Target, a cupin domain-containing protein from Hyphomicrobiales: MPRPLLIDPKDCADEKWSDPNRGSYRYRQMLSSSVTDSDSFAAGIMAFSAGDQWAVHRHPEAEIYFGLEGEADVEVDGRLYRLKPETLLFIPGGSFHGVPPTPGRFRFFYAFATDRLENISYTFRDEA

Starting nanobody (VHH): QVQLQESGGGLVQAGGSLRLSCTYSGQTFNILAMGWFRQAPGKERETVATISMETGTPQYADAVKGRFTISRDNAKDTVYLEMNSLKPEDTAVYYCASLWYIGGGFRWDNWGQGTQVTVSS

Modelled complex:
Amino acid sequence: MPRPLLIDPKDCADEKWSDPNRGSYRYRQMLSSSVTDSDSFAAGIMAFSAGDQWAVHRHPEAEIYFGLEGEADVEVDGRLYRLKPETLLFIPGGSFHGVPPTPGRFRFFYAFATDRLENISYTFRDEA
Amino acid sequence: QVQLQESGGGLVQAGGSLRLSCTYSGQTFNILAMGWFRQAPGKERETVATISMETGTPQYADAVKGRFTISRDNAKDTVYLEMNSLKPEDTAVYYCASLWYIGGGFRWDNWGQGTQVTVSS
Repeated sequence: MPRPLLIDPKDCADEKWSDPNRGSYRYRQMLSSSVTDSDSFAAGIMAFSAGDQWAVHRHPEAEIYFGLEGEADVEVDGRLYRLKPETLLFIPGGSFHGVPPTPGRFRFFYAFATDRLENISYTFRDEA
Repeated sequence: QVQLQESGGGLVQAGGSLRLSCTYSGQTFNILAMGWFRQAPGKERETVATISMETGTPQYADAVKGRFTISRDNAKDTVYLEMNSLKPEDTAVYYCASLWYIGGGFRWDNWGQGTQVTVSS
């Protein structure tokens, strides 16, 4: 039975996406059953420097982004949504989404409705 | 094929204003955004401002927010950068580029030749 966890992002690994041509941001997994004694959520922080991007992709699991720092457009199903600090974007399961290159620093909390990040099967969009 | 042409650079006193133009032509249907970038000598090229072709929504680098305005005129196929309250640190070659989704990712492409902006004290 999972127990309460208090997780500080500075104690989490600073990671990069495996293919830099698809994702040039950094992220920290804060909650995931592969790294924490938890279930039901996989969550963390994504951080973009100027020019970083996240290629358009989809997965069955629904996802949220909650803005922390800076602002940028997030594409969902071909439409742009401006994510700002303290705003929440709900991304339905199966929706294509991505982050075009950001002009500056941009950070958000992400969460997936699944036990661990490794459960996510990513399908990338190869052409517009 | 898309062609971009910058114009409007020049020498200006600190505190002054300039308007840069970027005219685009060719097969422009799938351009996602237009952007202004700059490169000072010995520095890496940096994003200045971008504008979505879908929504017209601008984005700005922190260093220029409140002083620069990006806009577009669809009738003239032109994107503008209005630069106000210019500072010597704005001195750079300014480039425009178009944003595409190709090869499985977002890519800035079709870079123009650049236009020099020089801000004197």

The site spanned target loops around Q53–V56, V99–P103 and R125–E127, together with strand residues including D73 and R82. The binder's CDR3 lay against the loops, while CDR2 reached the strands. Residues are numbered sequentially along each chain, not by an antibody scheme. All structures, and each substitution's effect on binding, were computed rather than measured. Each trial was compared with the template, the best design up to that point.

## Trial 1: S52Y and F106L

S52Y replaced a CDR2 serine that grazed target L80. F106L replaced a CDR3 ring resting against target Q53, A55, V56 and V99–P101. The variant ranked far lower, and no reliable complex was predicted. Leucine may have covered the patch poorly, or tyrosine may have crowded CDR2.

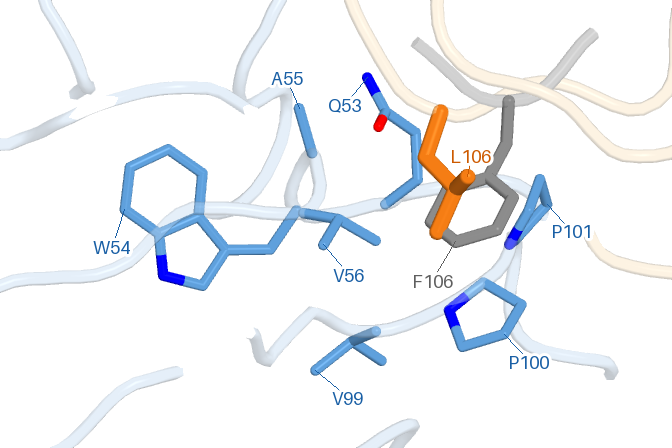
F106L beside target Q53–V56 and V99–P101, with the old side chain gray, the new one orange and target residues blue. The close-ups each come from a single predicted structure, whose polar contacts are dashed; the discussion ignores those that don't recur across predictions.

## Trial 2: T57S and G104A

Binder T57, in CDR2, only brushed target R82, while G104, in CDR3, shared a backbone hydrogen bond with target D126. With T57S and G104A, the ranking was essentially unchanged, and neither was kept. S57 hydrogen-bonded to target R82, and the A104 backbone to target V56 and D126. Binder E54 gained a salt bridge to target R79, but binder L99 and Y101 lost some of their original contacts, so gains and losses may have cancelled.

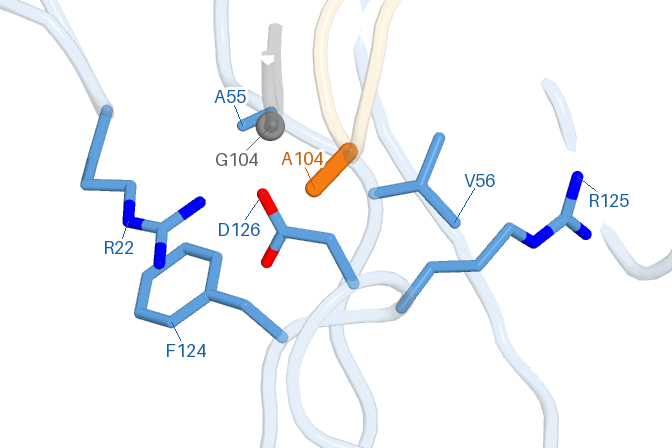
G104A among target R22, V56 and F124–D126.

## Trial 3: G104S

G104S alone added a small polar side chain to the glycine bonded to target D126. The result was a predicted loss. Serine formed hydrogen bonds with target V56, R125 and D126, yet binder Y101 lost its bond to target V56, and binder L99 shifted from target P101 to P100. The new bonds apparently did not repay the disturbance to CDR3.

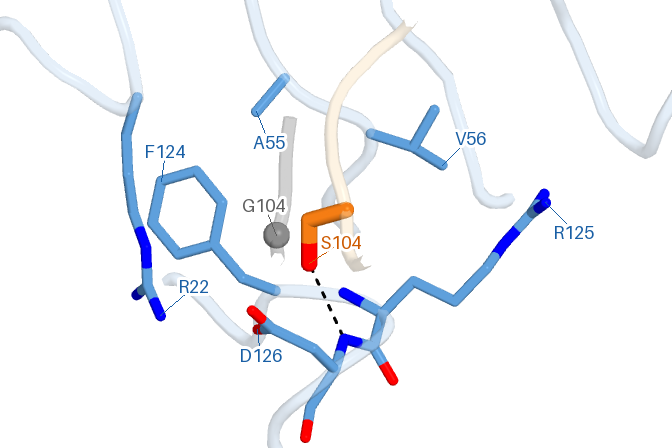
G104S with target R22, V56 and F124–D126.

## Trial 4: T57P

T57P placed proline where the CDR2 threonine had lightly touched target R82. The variant ranked level with the template, which was retained. Proline lay against R82 and made a backbone hydrogen bond to it. The loop seemed to accept a rigid residue without benefiting from it.

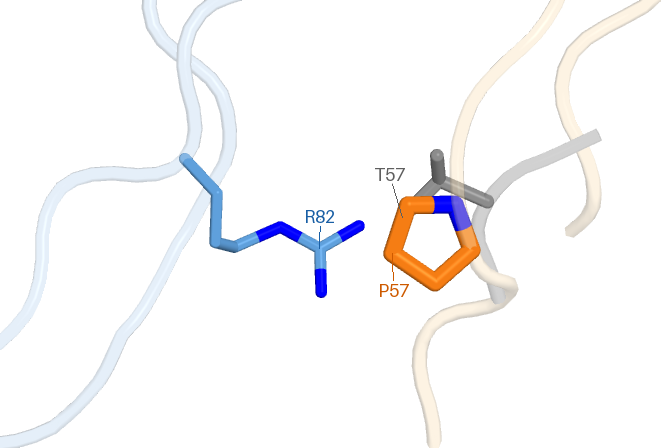
T57P next to target R82.

## Trial 5: L99N and Y101S

Both substitutions fell in CDR3. L99 had leaned on target P101, and Y101 had spanned target A55, V56 and R125–A128, hydrogen-bonding to the backbones of V56 and R125. The predicted loss was large, and the binder could not be placed with confidence. The polar replacements probably removed too much hydrophobic packing, although their effects were not separated.

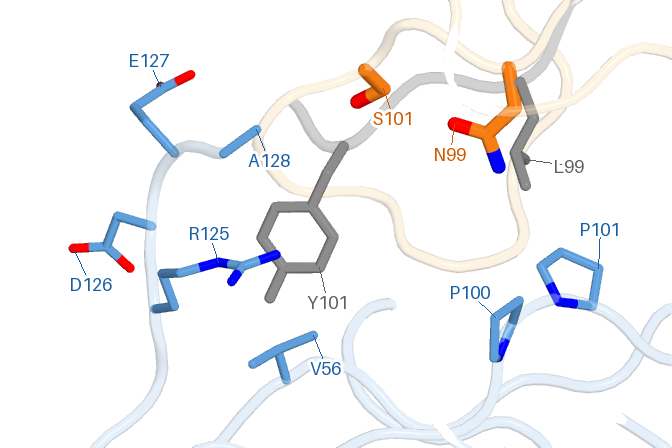
Y101S and L99N, laid onto the template's pose, near target V56, P100, P101 and R125–A128.

## Trial 6: P58Y and L99M

P58Y changed the CDR2 proline whose backbone bonded to target R82, and L99M changed the leucine against target P101. This pair ranked far worse and gave no dependable binding geometry. Removing proline may have loosened CDR2, or flexible methionine may have fitted less well than leucine.

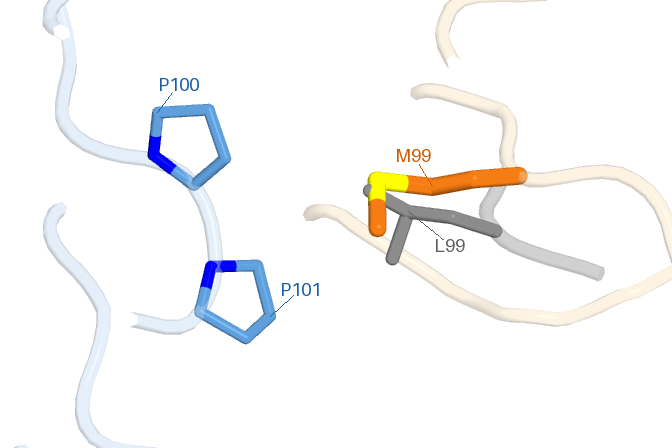
L99M beside target P100 and P101.

## Trial 7: L99P and F106P

Prolines replaced binder L99 and F106, which both touched target P101; F106 also made a backbone hydrogen bond to target Q53. The ranking fell steeply, with no credible model of the complex. Proline restricts the backbone and lacks an amide hydrogen, so the substitutions may have distorted CDR3 as well as removing packing surface.

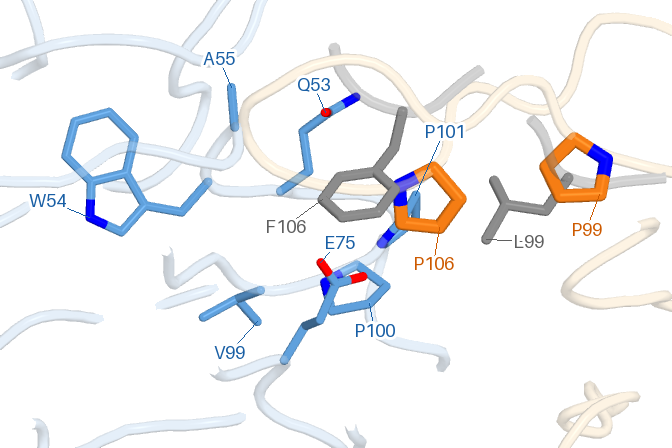
F106P and L99P, superimposed on the template's pose, with target Q53–A55, E75 and V99–P101.

## Trial 8: Q59F and Y101F

Q59F replaced a CDR2 glutamine that hydrogen-bonded to target D73 and contacted target R82 and P103. Y101F removed the hydroxyl from the tyrosine bonded to the target backbone at V56 and R125. A large predicted loss followed, leaving the binder's placement uncertain. Phenylalanine's side chain cannot form these hydrogen bonds, so either substitution could have been responsible.

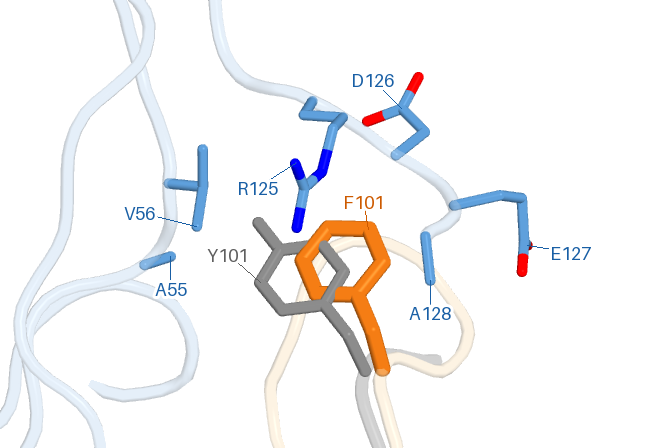
Y101F amid target A55, V56 and R125–A128.

## Trial 9: G104Y

G104Y put a large aromatic ring on the CDR3 glycine that bonded to target D126. The variant ranked far below the template, and no trustworthy arrangement emerged. In this template, tyrosine probably lacked room or disfavored a loop shape available to glycine.

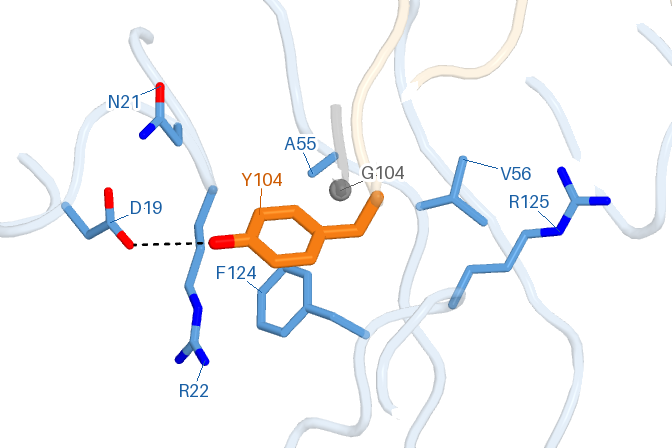
G104Y near target D19, N21, R22, V56, F124 and R125.

## Trial 10: T57S and F106Y

T57S, at the marginal contact with target R82, was paired with F106Y, at the ring covering target Q53, A55, V56 and V99–P101. The modelled interface improved, and this variant became the template. S57 hydrogen-bonded to target R82, while Y106 kept most of the ring's packing and added a hydrogen bond to target E75. A hydroxyl reaching a carboxylate was a plausible source of the gain, but neither substitution was tested alone.

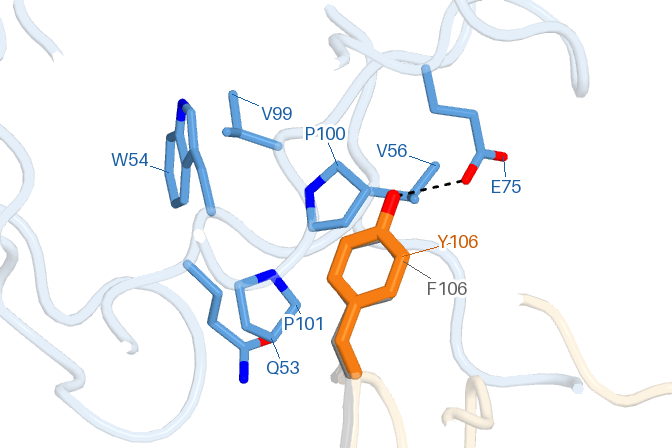
F106Y with target Q53, V56, E75 and V99–P101.

## Trial 11: A33Y

A33Y enlarged a CDR1 alanine that had no persistent contact with the target. It produced a predicted gain and was carried forward with T57S and F106Y. Y33 hydrogen-bonded to target D73 and rested against target P100. Binder E54 also gained a bond to the backbone of target L80, and binder Y106 reached target G98. The longer side chain likely bridged a gap that alanine had left open.

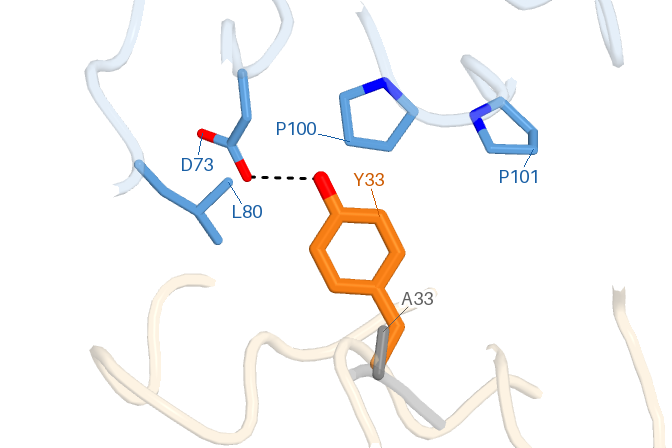
A33Y beside target D73, L80, P100 and P101.

## Trial 12: Y33R

Y33R exchanged the tyrosine touching target D73 and P100 for a positively charged residue. The ranking held steady, and tyrosine stayed in the template. Arginine formed a salt bridge with D73, but the P100 packing disappeared, as did the bond from binder E54 to target L80. Charge pairing may have offset these losses, suggesting two workable ways to engage D73.

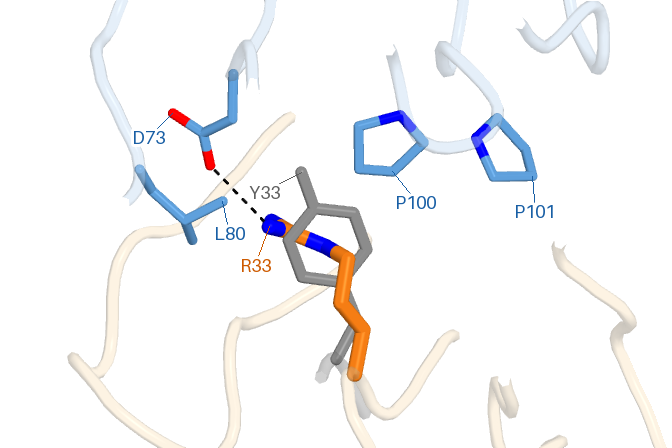
Y33R with target D73, L80, P100 and P101.

## Trial 13: E54L and G104S

E54L removed a CDR2 glutamate that formed a salt bridge with target R79 and bonded to the backbone of target L80. G104S altered the glycine whose backbone, in this template, bonded to target R22. There was no appreciable predicted change, and neither was adopted. L54 only skimmed target G78, S104 lay against R22, and binder Q59 regained a hydrogen bond to target D73. The contacts did not explain why G104S was tolerated here but not in trial 3; both the template and the accompanying substitution differed.

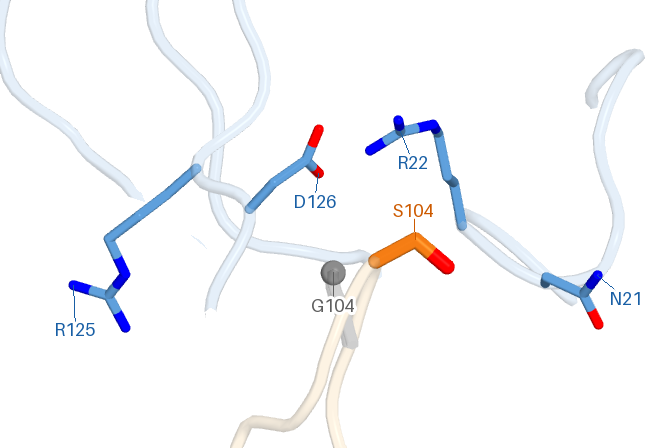
G104S near target N21, R22, R125 and D126.

## Trial 14: I102V

I102V shortened a CDR3 isoleucine that made only glancing contact with target E127. The variant ranked alongside the template and was not kept. Valine just reached target D126, and binder Y106 lost its contact with target G98. The missing carbon probably mattered little at so peripheral a position.

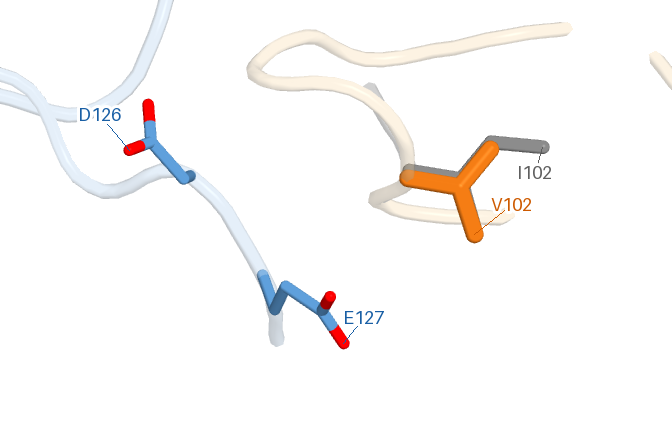
I102V next to target D126 and E127.

## Trial 15: Y101F and G104F

Phenylalanines replaced binder Y101, which bonded to the backbones of target V56 and R125, and binder G104, which bonded to target R22. The modelled interface deteriorated. F101 contacted target A55, V56 and R125, and F104 lay against R22, but the hydrogen bonds at both positions were gone. Packing alone appeared insufficient to replace them, though the loss could not be assigned to one substitution.

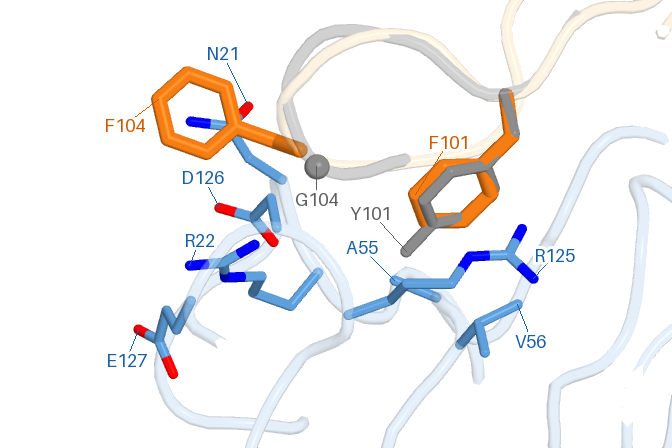
Y101F and G104F among target R22, A55, V56 and R125–E127.

## Trial 16: L99V

L99V shortened the CDR3 leucine resting on target P101. The variant ranked far worse. The new valine made no lasting contact with the target, although binder Y33 gained packing against target D73 and L80. Valine, which branches closer to the backbone, probably lacked the necessary reach, so hydrophobicity alone did not seem to suffice here.

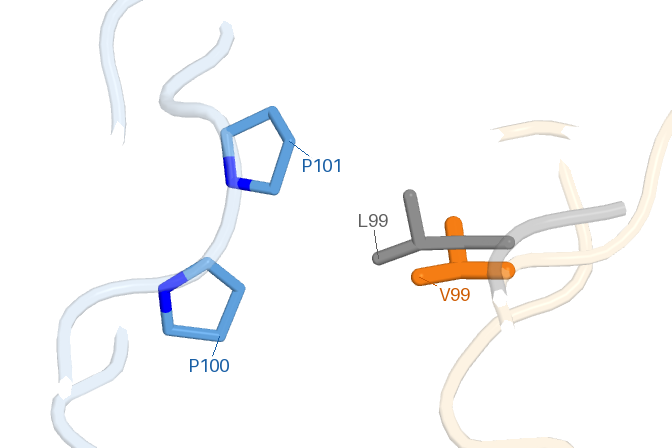
L99V beside target P100 and P101.

## Trial 17: G105P

G105P constrained a CDR3 glycine that scarcely met target Q53 and A55. It ranked lower than the template. Proline contacted target N21, and binder Q59 bonded to target D73, but binder Y101 lost its hold on target V56 and binder E54 lost its bond to target L80. The stiffer backbone may have displaced neighboring parts of the interface.

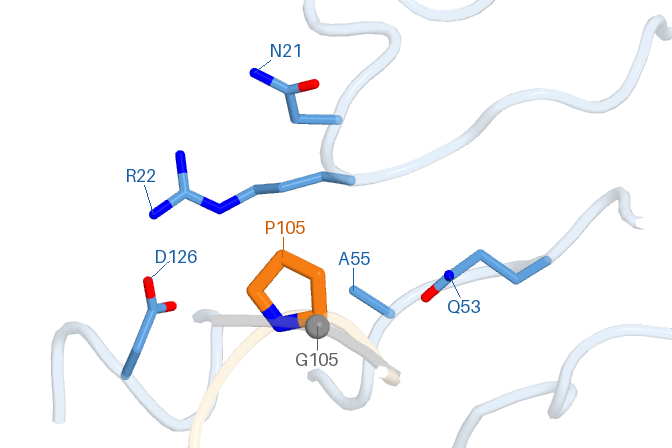
G105P with target N21, R22, Q53, A55 and D126.

## The final design and the target's preferences

The best design came from trial 11 and carried A33Y, T57S and F106Y. It ranked far higher than the starting nanobody, and its interface was predicted with confidence.

Final sequence: QVQLQESGGGLVQAGGSLRLSCTYSGQTFNILYMGWFRQAPGKERETVATISMETGSPQYADAVKGRFTISRDNAKDTVYLEMNSLKPEDTAVYYCASLWYIGGGYRWDNWGQGTQVTVSS

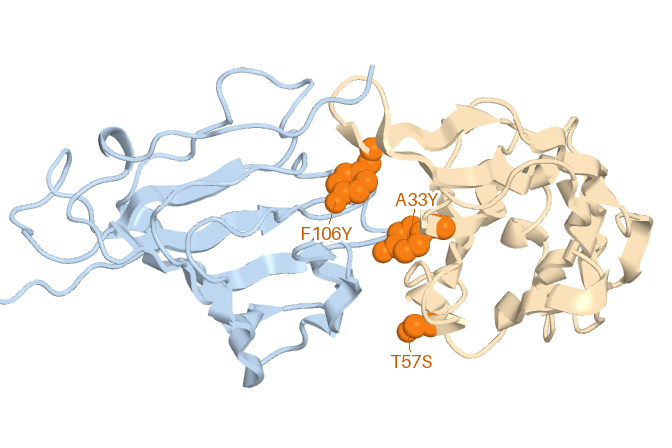
The whole final complex, with the target pale blue, the binder pale orange and side chains that differ from the start as orange spheres.

The predictions favored a CDR3 built around three side chains: leucine at 99 to reach target P101, tyrosine at 101 to bond to the target backbone at V56 and R125, and tyrosine at 106 to cover target Q53, V56 and G98–P101 while bonding to E75. Support for both tyrosines came only from paired substitutions. At binder position 33, they favored a long hydrogen-bond donor directed at target D73, with tyrosine and arginine ranking alike. In CDR2, S57, P58 and Q59 engaged target R82, although position 57 tolerated variation, as did position 102 in CDR3.

The predictions disfavored shortening binder L99, introducing proline at the CDR3 positions tried, and placing aromatic bulk at 104. Pairs that replaced binder P58 or Q59 with aromatics also fared poorly, and glycine remained the safest choice at 104 and 105. Overall, they favored side chains that reached the target's acidic D73 and E75 while preserving CDR3's shape and its packing against the target's prolines.